Biochemist: The target is a LuxR C-terminal-related transcriptional regulator from Streptomycetaceae.

Target sequence: MSRPWEPTPGQPLTGRQQEFLQRTADGESWQQIGTAMGLTIGGVGSLSKQVLRKLDARSAAHAVCRGYESGLLGRKPRRPTAQQLSILTLAADGLSNAQIAERLGLPLHAVRNALHETFLLLGVTRRADAIDAARRAGLIPATLRSAA

Starting minibinder: MSIVEEIMEIVKKLPKKDFEEDFRDAEEDYFGDEDEITELSKKEREMLVELLVFVLVQKEDDEEEIDKKAKKLEKMSAKELVKLFKKIVKALS

Predicted structure:
Amino acid sequence: MSRPWEPTPGQPLTGRQQEFLQRTADGESWQQIGTAMGLTIGGVGSLSKQVLRKLDARSAAHAVCRGYESGLLGRKPRRPTAQQLSILTLAADGLSNAQIAERLGLPLHAVRNALHETFLLLGVTRRADAIDAARRAGLIPATLRSAA
Amino acid sequence: MSIVEEIMEIVKKLPKKDFEEDFRDAEEDYFGDEDEITELSKKEREMLVELLVFVLVQKEDDEEEIDKKAKKLEKMSAKELVKLFKKIVKALS
């Protein structure tokens, strides 16, 4: 199947495109990126589109993943952090992101970002798939309720 | 033509298979709950606007035009933004 978003071999990022990718990987919003790089939201959107096309990515998160795979971003840790695993364990217990944030004393956005990064690390796009993958890999406990 | 209509016209022409997952994933990543979107924090509305601008850039290459449209989106109420987002999710499913 030929899609316009498939990788284009040998197409390097420009310096500005590389900076956009790095800042995205560091968790900056488009507003933060725009401020840091002297760009409007339209300028940031244009950079995003260009980077996504060159990396054949559907989203910023997908582009970051491909950036790690291709060596543009250096080496990404292969294991979720302890915080990410704690968040995922609570998600597996059925807590909403707001409940997780309250339980762990974290801002809501930190919980959402941690889950998103965990999905990337596990190679999944859905919460339920992340929980399943982490259980199969032994990264979080099997359901305690079923064990009891 | 309203910004809502323009976005929906772009969405109708998107490759549904590729964007359907992205919008479902964004809904799940950002909200975590399947259907509890009654209000938006300022941070949540900012994230929705970013996603909508991502839709706009699929058709529009002109940064100044994207900026004008983004300003219209940023002035929309939380209810309007959520309604538009849910409409997109449904159109892509």

All structures and binding effects here are computed, with none tested experimentally.

What is the expected effect of the binder replacements D25E/D29N?

Structural biologist: Binding is expected to improve, making this the parent, our best design so far. Both sit in helix 2 and previously only grazed the target. The longer E25 hydrogen-bonds to target S59 and T125, while N29 meets target F119 and forms backbone-mediated hydrogen bonds with N97, T125 and R127. The pose also shifts, so neither replacement earns sole credit.

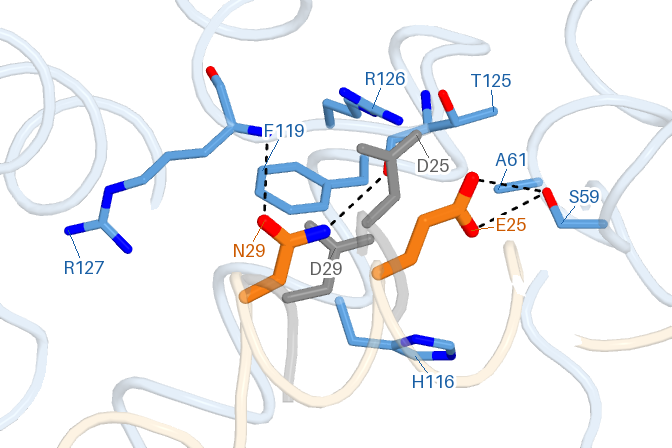
D25E/D29N near target S59, F119, T125 and R127, with old side chains gray, new ones orange and target residues blue. Dashes in these pictures mark polar contacts in a single prediction; some don't hold up in repeat predictions, and the text doesn't count them.

Biochemist: What affinity change is expected for K17M/E21N/Y30F?

Structural biologist: A predicted decrease. Loop position 17 has no stable contact either way. In helix 2, neutral N21 gives up target R58, S59 and a salt bridge to R126. F30, lacking the hydroxyl, loses a hydrogen bond to target H116. Either loss might contribute.

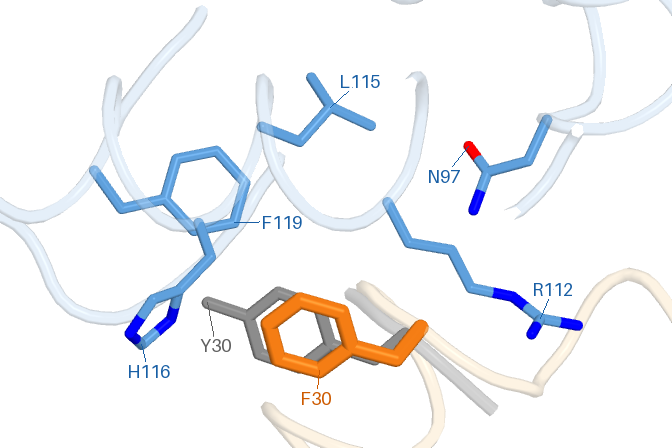
Y30F beside target R112 and H116.

Biochemist: True or false: E25D/Y30F changes binding very little.

Structural biologist: False; predicted binding deteriorates. F30 again loses the bond to target H116. D25 keeps its charge but is apparently too short to hydrogen-bond to target S59 and T125.

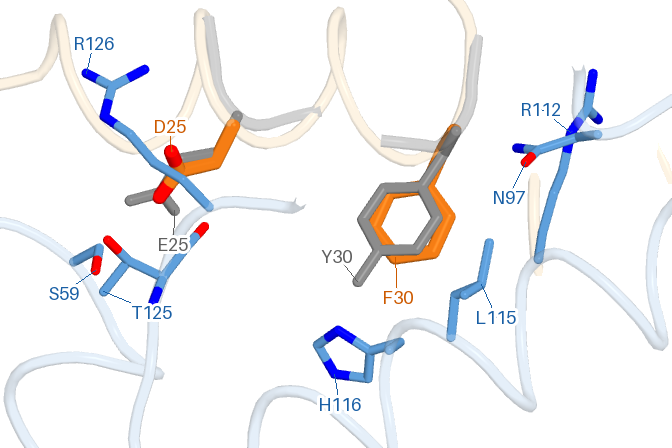
E25D/Y30F with target S59, H116 and T125.

Biochemist: What's the verdict on K17R/E28T/F54L?

Structural biologist: Unfavourable, with weaker predicted binding. R17 only brushes target R58, and T28 loses faint contacts with target R126 and R127. In helix 3, F54 lay against target W30, S48, K49 and L52, whereas the smaller leucine reaches only W30. Its share of the decline is unclear.

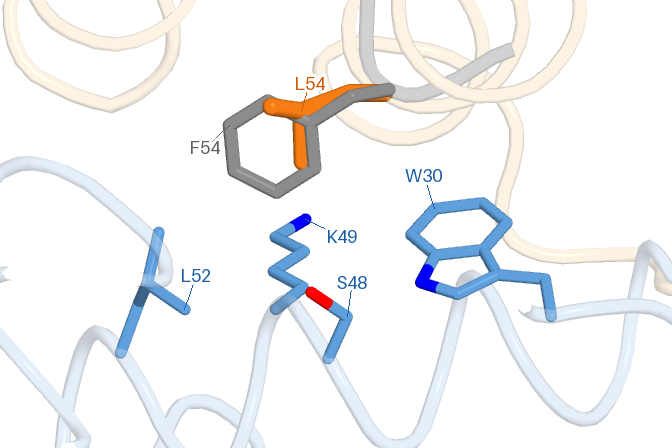
F54L facing target W30, S48, K49 and L52.

Biochemist: Does E25L/V53F improve or worsen binding?

Structural biologist: It worsens it greatly in the prediction. F53, in helix 3, keeps target W30 and I41 and adds G45. Leucine at 25, however, cannot replace glutamate's hydrogen bonds to target S59 and T125, and nearby contacts disappear too. That plausibly hurts, though the bulkier F53 may share the blame.

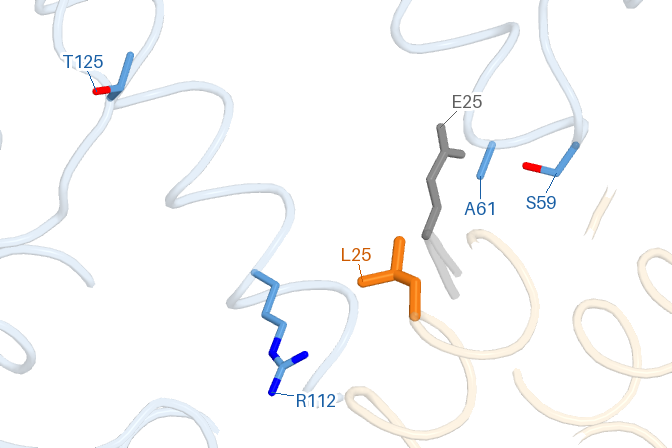
E25L near target S59 and T125.

Biochemist: Report the expected outcome of D33G/E44Q relative to the parent.

Structural biologist: Likely impaired binding. Loop residue D33 touched target S96 and hydrogen-bonded to N97, while E44, in helix 3, touched target H109 and formed a salt bridge with R112. Neither replacement holds a contact and the pose moves, suggesting that one or both carboxylates help anchor it.

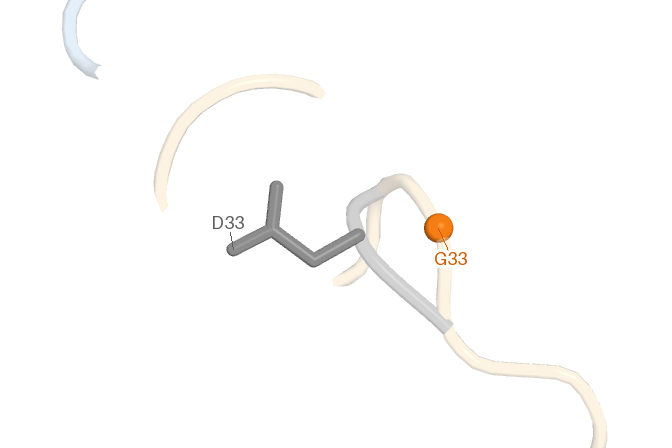
D33G, with the old binder overlaid on the new pose and no target residue close enough to draw.

Biochemist: What effect is expected from I37L/F54I/E63D?

Structural biologist: Essentially none on predicted binding, so the parent stays. Loop position 37 still skims target R112. In helix 4, D63 trades target G43 for a hydrogen bond to S46. I54 retains only target W30, so either the ring is dispensable or the new bond compensates.

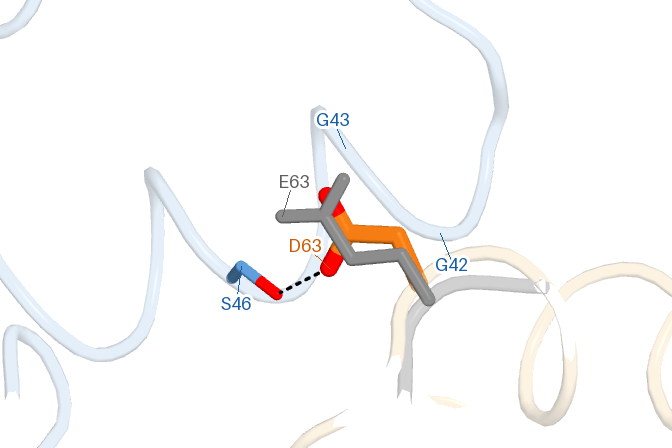
E63D beside target G42, G43 and S46.

Biochemist: What is the expected affinity change for F31N/S41Y?

Structural biologist: A decrease is predicted. N31, in helix 2, loses a marginal contact with target R112. Loop residue S41 rested against target H109, but tyrosine finds no steady partner, perhaps being too large. The pose shifts, costing helix 2 contacts with target R58, S59 and A60.

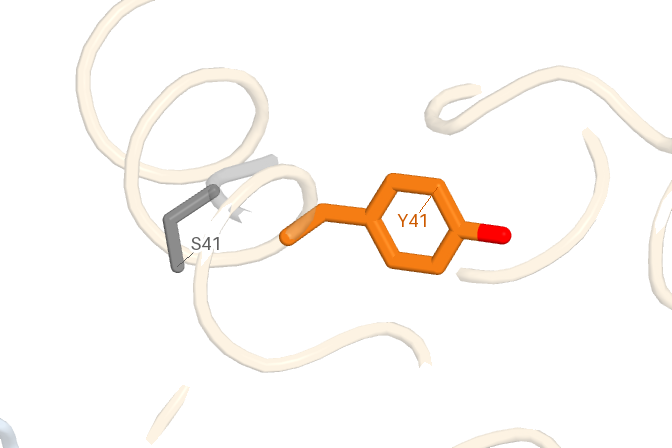
S41Y, with the old binder overlaid on the new pose and no target residue near enough to show.

Biochemist: True or false: E44Y/E50V leaves binding much the same.

Structural biologist: False; predicted binding deteriorates sharply, and the binder cannot be placed reliably. These helix 3 replacements remove the carboxylates that paired with target R112 and hydrogen-bonded to target W30. Their separate costs are unknown.

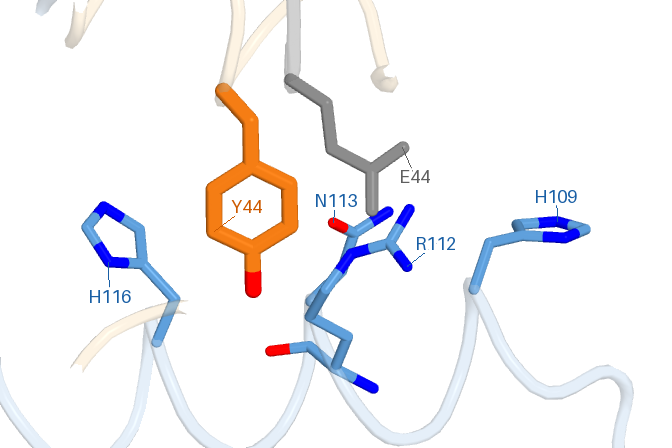
E44Y near target H109 and R112.

Biochemist: What's the verdict on E21A/E44D?

Structural biologist: Favourable: predicted binding improves, and this becomes the parent. The shorter D44 keeps the salt bridge to target R112 but leaves H109. A21 still touches target R58 while losing S59 and R126. These thinner contacts don't explain the gain.

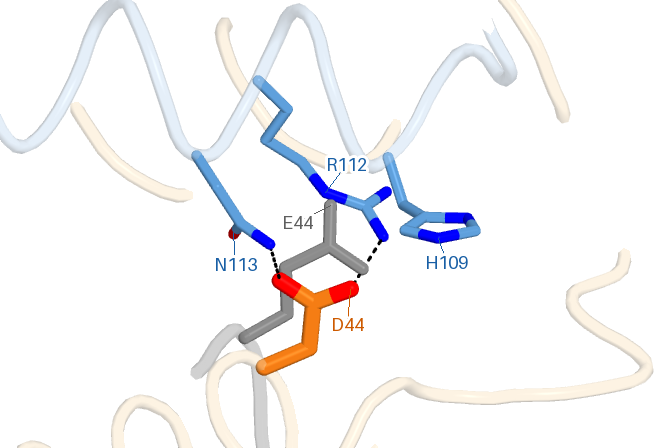
E44D beside target H109 and R112.

Biochemist: Does Y30G/D44E/D61E improve or worsen binding?

Structural biologist: Neither; it looks neutral in the prediction, and the parent stands. G30 loses its hold on target R112, E44 keeps that salt bridge and regains H109, and loop residue E61 drops a faint contact with target K49. New contacts elsewhere, with target L108 and S29, may offset the missing ring.

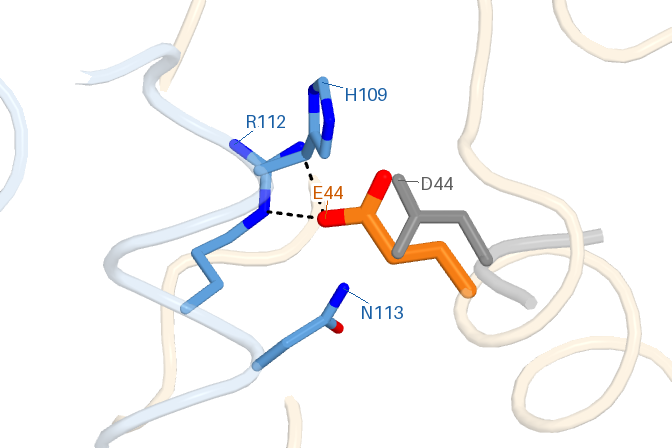
D44E with target H109 and R112.

Biochemist: Report the expected outcome of N29E/E50W.

Structural biologist: Likely severely impaired, with no trustworthy binding pose. N29 only grazed target N97 and F119 in this parent, while E50 lay against target W30. Added charge at 29 or a bulky indole at 50 could be responsible.

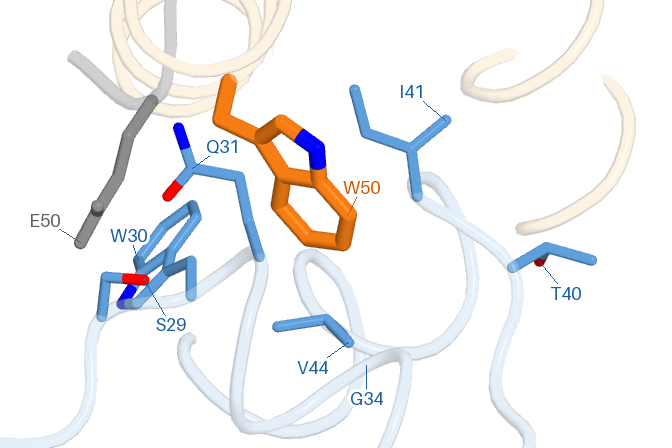
E50W near target S29, W30 and Q31.

Biochemist: What is the expected effect of D22E/M47L/F54Q?

Structural biologist: It is expected to diminish binding. E22, in helix 2, keeps target S59 and adds a hydrogen bond to the A60 backbone. In helix 3, L47 loses a light touch on target H116, and Q54 keeps target W30 but loses L52. Glutamine may suit that hydrophobic patch poorly, though the pose also changes.

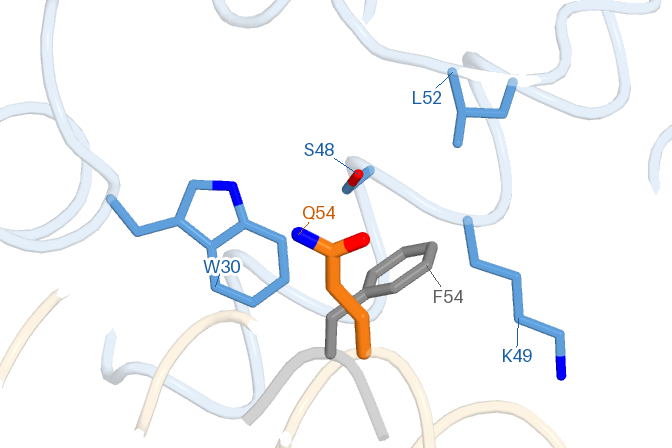
F54Q facing target W30 and L52.

Biochemist: What affinity change is expected for S41Y/E46Q/Q58F?

Structural biologist: A large predicted decrease. Y41 again finds no partner where serine lay near target H109. In helix 3, Q46 loosens the contact with target Q31, and F58, like glutamine, hardly reaches target K49. The binder shifts, losing helix 2 contacts with target R58, T125 and R112. Both Y41 designs change pose, which casts suspicion on the tyrosine.

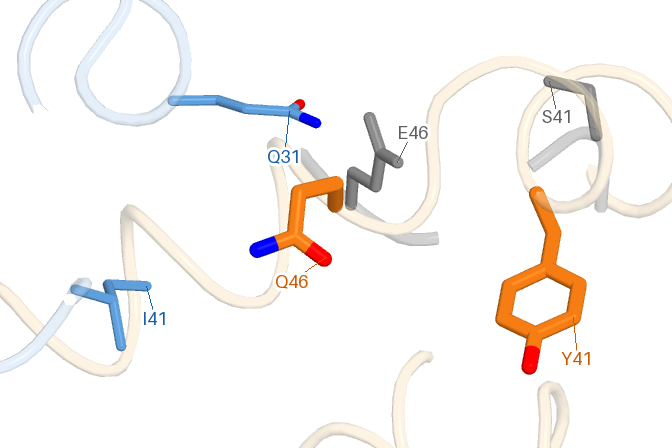
S41Y/E46Q with target Q31 and I41, the old binder overlaid on the new pose.

Biochemist: True or false: E50F/D67V makes little difference.

Structural biologist: False; modelled binding is far worse, with no dependable pose. E50 lay against target W30, and D67, in helix 4, hydrogen-bonded to target T40 and the G42 backbone, which valine's side chain cannot do. Hydrophobic residues at 50 have repeatedly accompanied such collapses, though never alone.

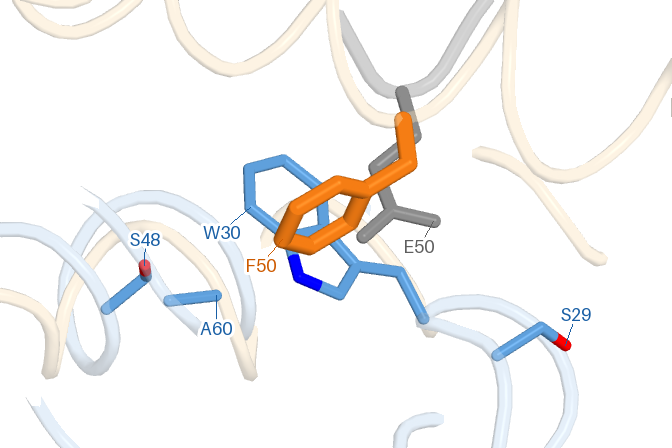
E50F near target W30, with the variant overlaid on the parent's pose.

Biochemist: What's the verdict on A21E/M47R/Q58L?

Structural biologist: Favourable, with stronger predicted binding, so this is the new parent. The restored E21 forms a salt bridge with target R58 and touches T125. R47 hydrogen-bonds to target H116, which methionine only brushed, and L58 settles against target K49, probably along its aliphatic stem. Binder E25 also gains target H116 and F119. Any of these could contribute.

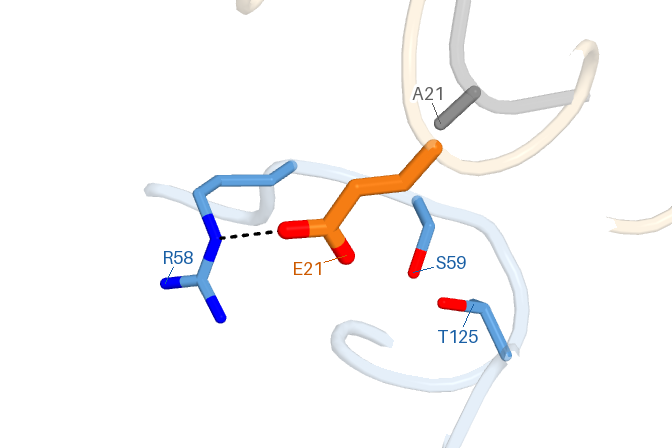
A21E beside target R58, S59 and T125.

Biochemist: Does D33E/D44L/R47K improve or worsen binding?

Structural biologist: The prediction is that it worsens it. All three positions disengage: 33 from target S96 and N97, 44 from H109 and R112, and 47 from H116. Leucine cannot form a salt bridge. E33 and K47 keep their charges, so their lost contacts suggest that length and shape matter too.

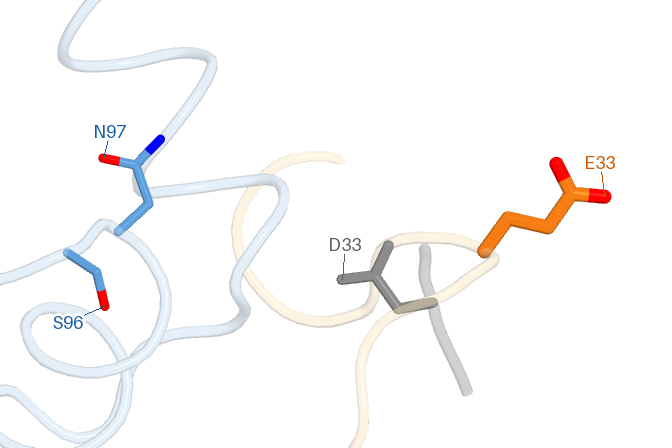
D33E near target S96 and N97.

Biochemist: Which design is best overall?

Structural biologist: The one carrying D25E/D29N/E44D/M47R/Q58L, with E21 back as it began. Its predicted binding is far better than the starting design's, and its interface is modelled with confidence.

Final sequence: MSIVEEIMEIVKKLPKKDFEEDFREAEENYFGDEDEITELSKKDRERLVELLVFVLVLKEDDEEEIDKKAKKLEKMSAKELVKLFKKIVKALS

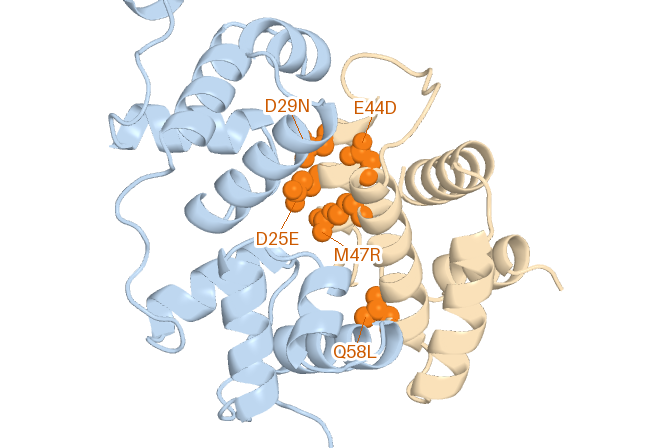
The whole final complex, with the target pale blue, the binder pale orange and side chains differing from the start as orange spheres.

Biochemist: What does this target want from a binder?

Structural biologist: The predictions favour acidic side chains facing its basic residues: binder E21 at target R58, E28 at R126, D44 or E44 at R112, and D61 at K49, although alanine is tolerated at 21. They also favour polar groups of suitable reach: binder E25 by target T125 and H116, N29 and D33 at N97, R47 at H116, E50 at W30 and D67 at T40. Hydrophobic binder residues V53, F54, V57 and L58 cover the target surface around W30, I41, K49 and L52.

The predictions disfavour hydrophobic replacements at binder positions 25, 44, 50 and 67, loss of the acid at 44, glycine or glutamate at 33, tyrosine at 41 and glutamine at 54. Every design combines replacements, so these individual preferences remain inferences.